# Interface edits in an antibody Fv against a Chloroflexota SCP2 domain-containing protein

Target, an SCP2 domain-containing protein from Chloroflexota: MADIVPYLERIRAHFELPETREAFRGFARTIQFIITDLRRNFVLSIAQDGSATLTEETLPQPDITFTTSSDTLAGILDGTVNPQLALITRKLKVSGKMEDLAKLQKLF

Starting antibody Fv: VH: EVTLKESGPALVKPTQTLTLTCTFSGFSLDNFFLMLGWIRQPPGKALEWLANIFYNDYKLYNPSLKNRLTISKDTSKNQVVLTMTNMDPVDTATYYCARLFVDGYDVWGQGTMVTVSS VL: DIQMTQSPSSLSASVGDRVTITCLASEDLDDDLAWYQQKPGKAPKLLIYAYDNLDSGVPSRFSGSGSGTDYTLTISSLQPEDFATYYCQQFGQLPYTFGGGTKVEIK

The target site comprised helical residues P83, Q84, L85, L87, I88, M98, L101, A102 and Q105, strand residues K93, V94 and S95, and loop residues R90, G96 and K97. Binder residues carry the prefix H: (heavy chain) or L: (light chain), and target residues have none. Numbering is sequential along each chain.

All structures and binding outcomes were computed, and none was measured. Each mutant was made from and compared with the current lead, initially the starting Fv.

## 1. H:F101R

With H:F101R, the binder was predicted to bind less tightly. In CDR-H3, phenylalanine had rested against M98 and L101, whereas arginine reached only M98. The hydrogen bond from H:N31 to the M98 backbone also disappeared. A charged side chain probably suited this nonpolar patch less well than a ring.

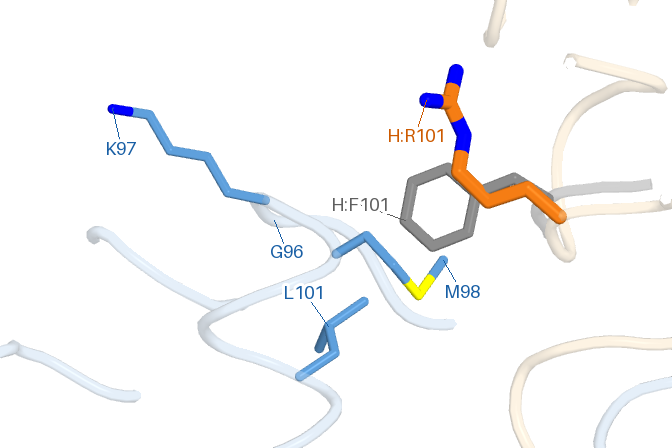
H:F101R near M98 and L101, with the old side chain gray, the new one orange and target residues blue. Each close-up shows one of several predicted models, with close polar atoms joined by dashes; the text follows the consensus of the predictions, so the two can differ.

## 2. H:F54L and L:D32S

As for H:F54L with L:D32S, predicted binding ended up worse. Leucine preserved the CDR-H2 contacts with Q84 and I88, although nearby H:N56 lost its hydrogen bond to Q84. In CDR-L1, aspartate's salt bridges to R90 and K93 gave way to a serine hydrogen bond with R90. Lost charge pairing was a plausible cause, but neither edit was tested alone.

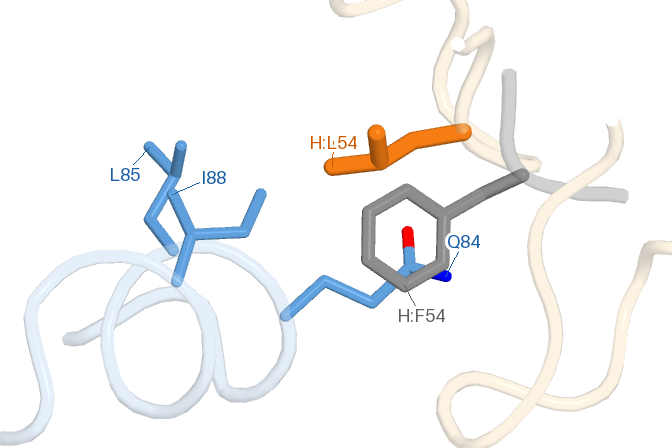
H:F54L beside Q84, L85 and I88.

## 3. H:F32Y

H:F32Y brought essentially no change in predicted binding. This CDR-H1 residue kept its packing and backbone hydrogen bond with Q105 but ceased to lean on Q84. The added hydroxyl found no polar partner on the target, and the edit was not retained.

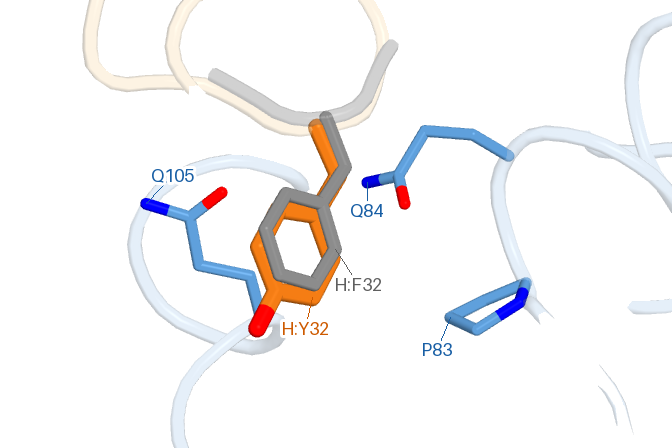
H:F32Y with P83, Q84 and Q105.

## 4. H:M35W and L:G92Q

With H:M35W and L:G92Q, the modelled binder held the target less tightly. Tryptophan in CDR-H1 met I88 as methionine had, while glutamine in CDR-L3, like glycine, only grazed R90. Hydrogen bonds from L:Y96 to the I88 backbone and from H:N31 to the M98 backbone were lost. Added bulk at either position may have displaced neighbouring residues.

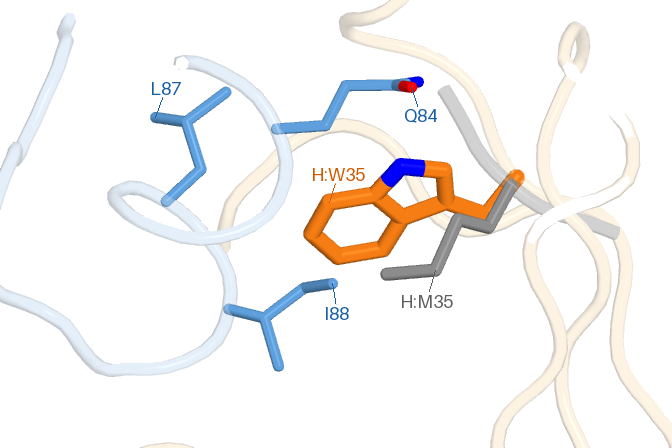
H:M35W near Q84, L87 and I88.

## 5. H:L34F

As for H:L34F, the binder ended up far worse in predicted affinity. Both side chains contacted M98 from CDR-H1, but the surroundings changed. H:N31, H:N56 and L:Y96 lost their hydrogen bonds to the target, while H:F32 gained contacts with Q84 and F108. The larger, rigid ring probably fitted beside M98 only at its neighbours' expense.

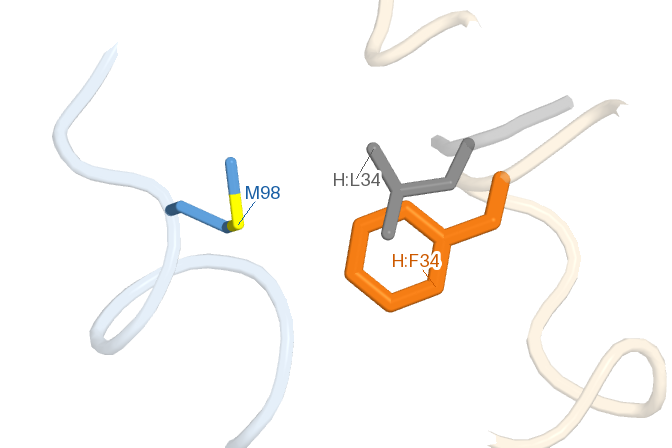
H:L34F next to M98.

## 6. H:V102L

H:V102L gave a better predicted binder, which became the current lead. Valine in CDR-H3 had touched V94 and made a backbone hydrogen bond to R90. Leucine gave up that bond but reached L101 as well as V94. Its extra carbon likely filled the hydrophobic space between strand and helix more completely.

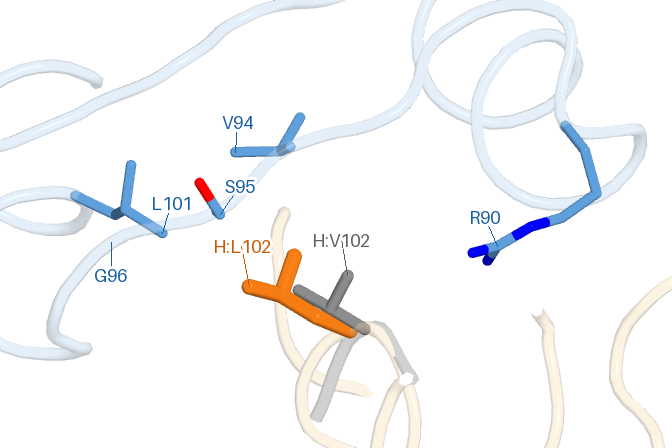
H:V102L with R90, V94 and L101.

## 7. H:F33L

With H:F33L, the binder was expected to bind far less tightly. The CDR-H1 phenylalanine had nestled against F66, V94 and L101, whereas leucine only skimmed L87, V94 and L101. The binder shifted on the target, and the backbones of H:D30 and H:F32 lost their hydrogen bonds to Q105. The ring appeared to be an anchor that a smaller hydrophobic group could not replace.

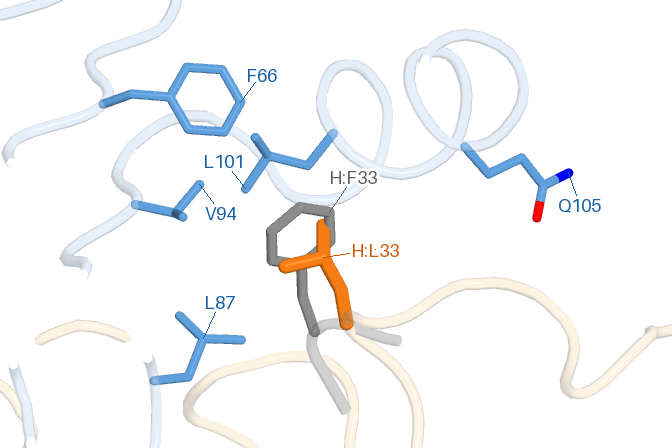
H:F33L among F66, L87, V94 and L101.

## 8. H:N31T, H:F32I, L:F91L and L:G92R

As for H:N31T, H:F32I, L:F91L and L:G92R together, computed binding ended up better, and all four entered the current lead. In CDR-H1, threonine added Q105 to asparagine's contact with A102. Isoleucine traded packing against Q105 for P83, while keeping Q84, L87 and the backbone hydrogen bond to Q105. H:Y55 gained a hydrogen bond to Q105 as H:D30 lost its own, and H:F33 parted from F66.

In CDR-L3, L:L91 stayed as marginal to R90 as phenylalanine had been. L:R92 lay against R90, which glycine had scarcely reached, but brought a positive charge close to K93. Improved packing may have outweighed that repulsion, although no single edit could be credited.

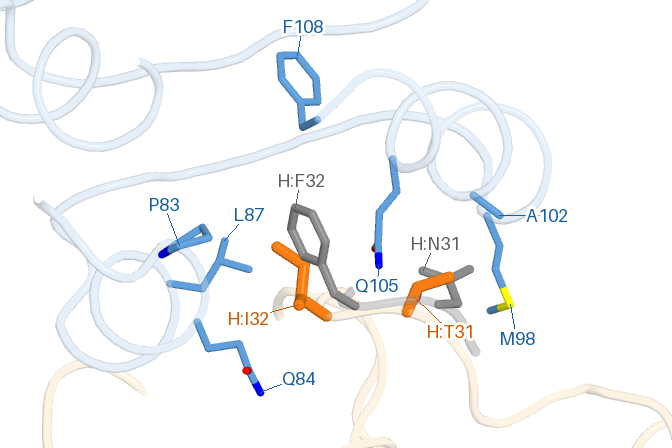
H:F32I and H:N31T with P83, Q84, L87, A102 and Q105.

## 9. H:Y58L

H:Y58L made no appreciable difference to predicted binding and was not kept. Tyrosine in CDR-H2 had contacted I88, and leucine contacted Q84 instead. Meanwhile H:T31 exchanged its packing for a hydrogen bond to Q105. These trades may have roughly cancelled.

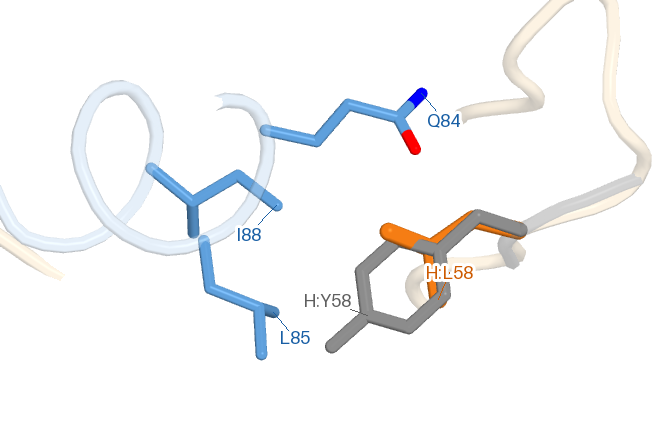
H:Y58L near Q84, L85 and I88.

## 10. H:F33M, H:Y58A, H:L60I and L:Y96I

With H:F33M, H:Y58A, H:L60I and L:Y96I, the binder was predicted to bind less tightly. Methionine kept L101 but lost the ring's contacts with L87 and V94, and alanine no longer reached I88. H:I60 still met I88, while L:I96 remained at its fringe. New backbone hydrogen bonds from CDR-H1 to Q84 and Q105 apparently did not offset the reduced hydrophobic coverage. This agreed with mutant 7, although H:F33M was not isolated.

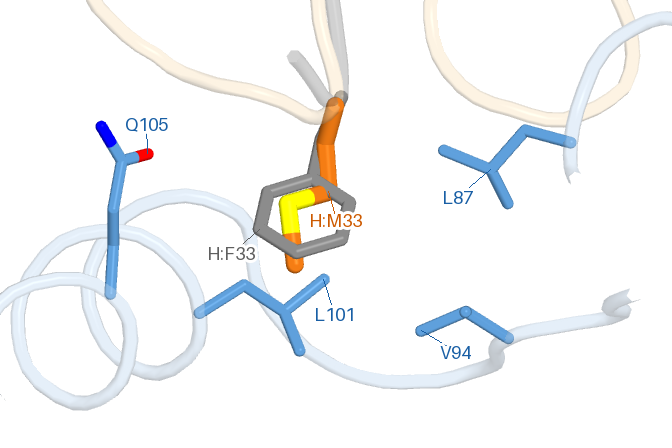
H:F33M among L87, V94, L101 and Q105.

## 11. H:L29F and H:L34I

As for H:L29F with H:L34I, modelled binding ended up better, and both CDR-H1 edits joined the current lead. Neither H:L29 nor H:F29 touched the target consistently, and H:I34 contacted M98 as leucine had. The contacts did not explain the gain, though an effect on loop shape was possible.

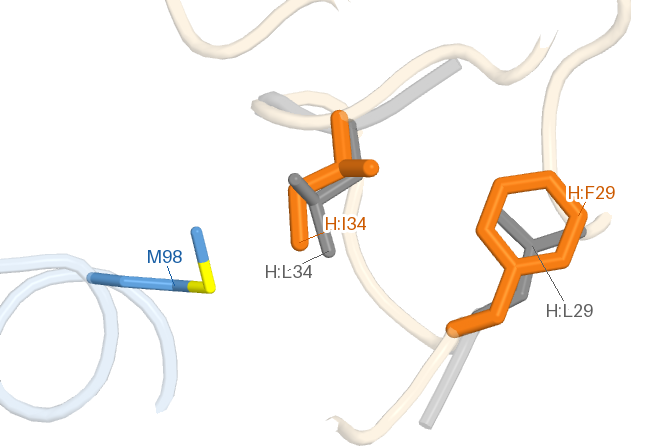
H:L34I and H:L29F, shown with M98.

## 12. H:Y58L

H:Y58L, repeated on the current lead, left predicted binding about the same and was again set aside. Tyrosine now spanned Q84, L85 and I88, while leucine touched only Q84. The ring's broader contact with this helix therefore seemed to contribute little.

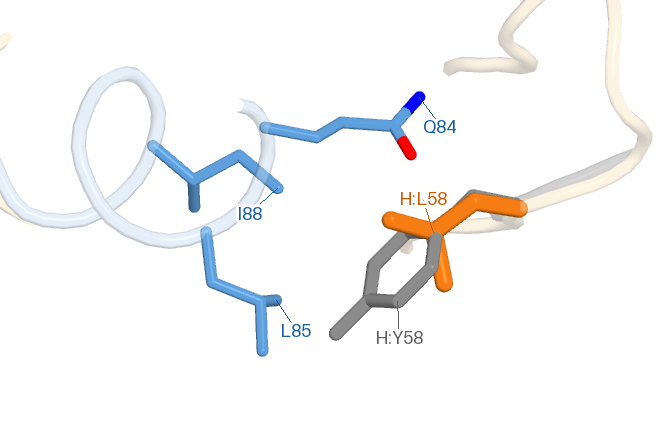
H:Y58L alongside Q84, L85 and I88.

## 13. H:D103L and L:D32E

With H:D103L and L:D32E, the binder was computed to bind less tightly. Leucine in CDR-H3 removed aspartate's salt bridge to R90, whereas glutamate in CDR-L1 preserved the bridges to R90 and K93. H:L102 also lost contact with L101, and L:D30 lost its backbone hydrogen bond to K93. Removing an acid beside R90 was the likelier cause, but the longer glutamate could also have disturbed the fit.

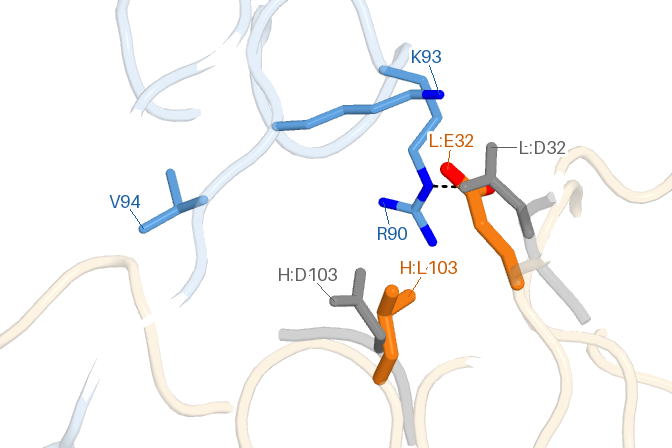
L:D32E and H:D103L with R90, K93 and V94.

## 14. H:F54R

As for H:F54R, predicted binding ended up worse. Arginine lay against Q84 and I88 just as phenylalanine had, and H:M35 gained contact with I88, so the contacts alone did not account for the decline. A charged group may have been costly to shield from water beside the nonpolar I88.

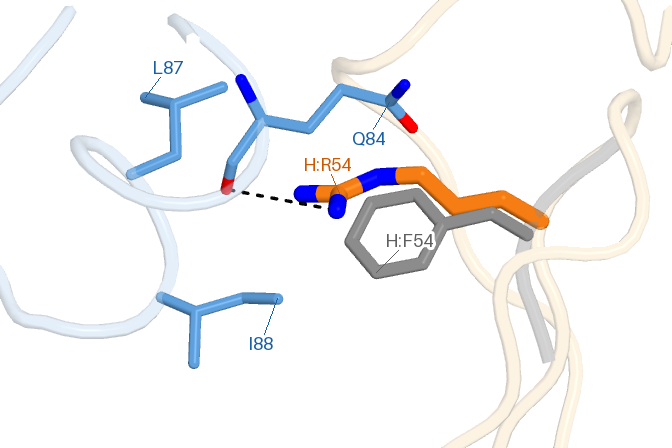
H:F54R beside Q84, L87 and I88.

## 15. H:I34L and H:Y58F

H:I34L with H:Y58F produced no real change in computed binding, and the current lead stood. The restored leucine still met M98, while phenylalanine kept tyrosine's contacts with Q84 and I88 but not L85. Tolerance of the reversion hinted that H:L29F had mattered in mutant 11, although the accompanying edit left this uncertain.

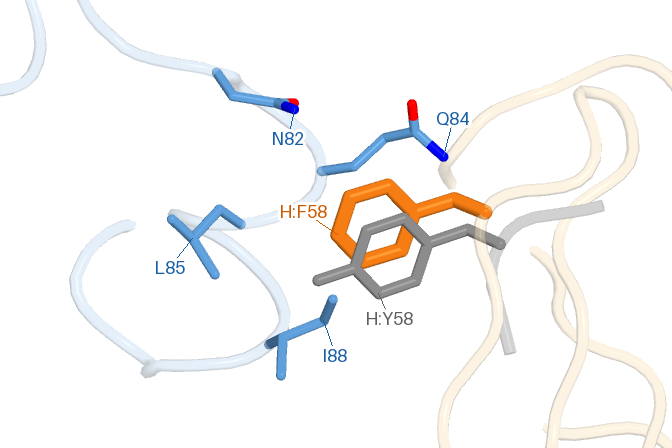
H:Y58F near N82, Q84, L85 and I88.

## 16. H:D30N

With H:D30N, the binder was predicted to bind about as tightly, and the edit was not retained. Both aspartate and asparagine merely brushed Q105 from CDR-H1, suggesting that charge mattered little at this edge of the interface.

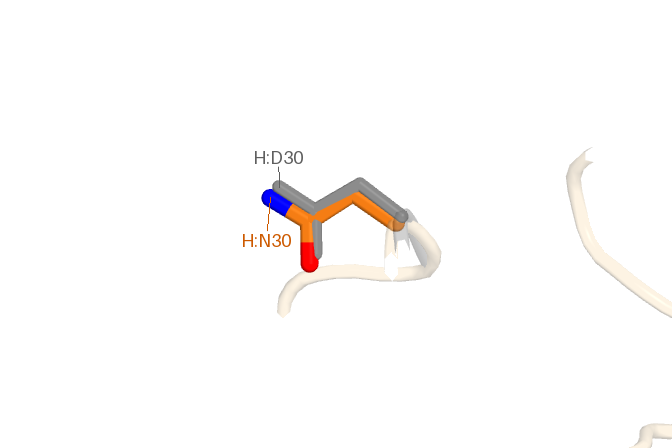
H:D30N, with no target residue close enough to be drawn.

## The best design

The best design was mutant 11, which was predicted to bind far better than the starting Fv and had a confidently modelled interface. It carried H:L29F, H:N31T, H:F32I, H:L34I, H:V102L, L:F91L and L:G92R.

Final sequence: VH: EVTLKESGPALVKPTQTLTLTCTFSGFSFDTIFIMLGWIRQPPGKALEWLANIFYNDYKLYNPSLKNRLTISKDTSKNQVVLTMTNMDPVDTATYYCARLFLDGYDVWGQGTMVTVSS VL: DIQMTQSPSSLSASVGDRVTITCLASEDLDDDLAWYQQKPGKAPKLLIYAYDNLDSGVPSRFSGSGSGTDYTLTISSLQPEDFATYYCQQLRQLPYTFGGGTKVEIK

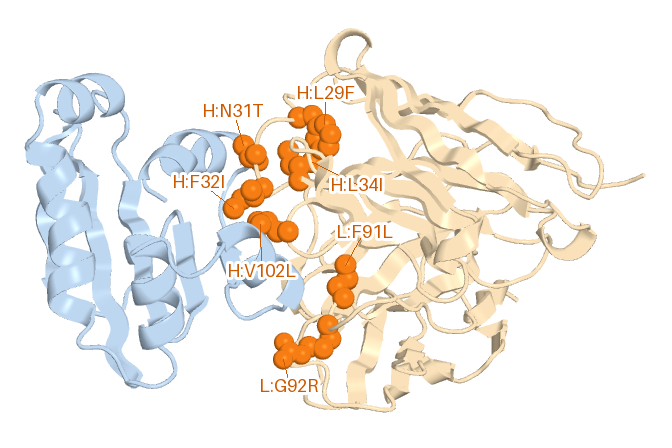
The final complex, with the target pale blue, the binder pale orange and side chains that differ from the start as orange spheres.

## What the predictions favored

The predictions favored close hydrophobic coverage of L87, V94, M98 and L101. Phenylalanine was preferred at H:33 and H:101, and leucine outperformed valine at H:102. Size mattered in both directions: shrinking H:F33 to leucine was very costly, as was placing phenylalanine at H:34, where leucine or isoleucine served. Against Q84 and I88, the favored designs kept H:F54, and arginine was unfavorable both there and at H:101.

Around R90 and K93, the favored designs retained the acids H:D103, L:D30 and L:D32. Mutants that removed the charge at H:103 or L:32 had weaker predicted binding, though each carried another edit.

H:T31, H:I32, L:L91 and L:R92 were supported only as a group, and H:F29 and H:I34 as a pair, while H:30 and H:58 tolerated the moderate changes tried. Overall, the predictions favored well-fitted nonpolar side chains on the hydrophobic patch and acids beside the basic residues, and disfavored positive charge on that patch or excess bulk at H:34.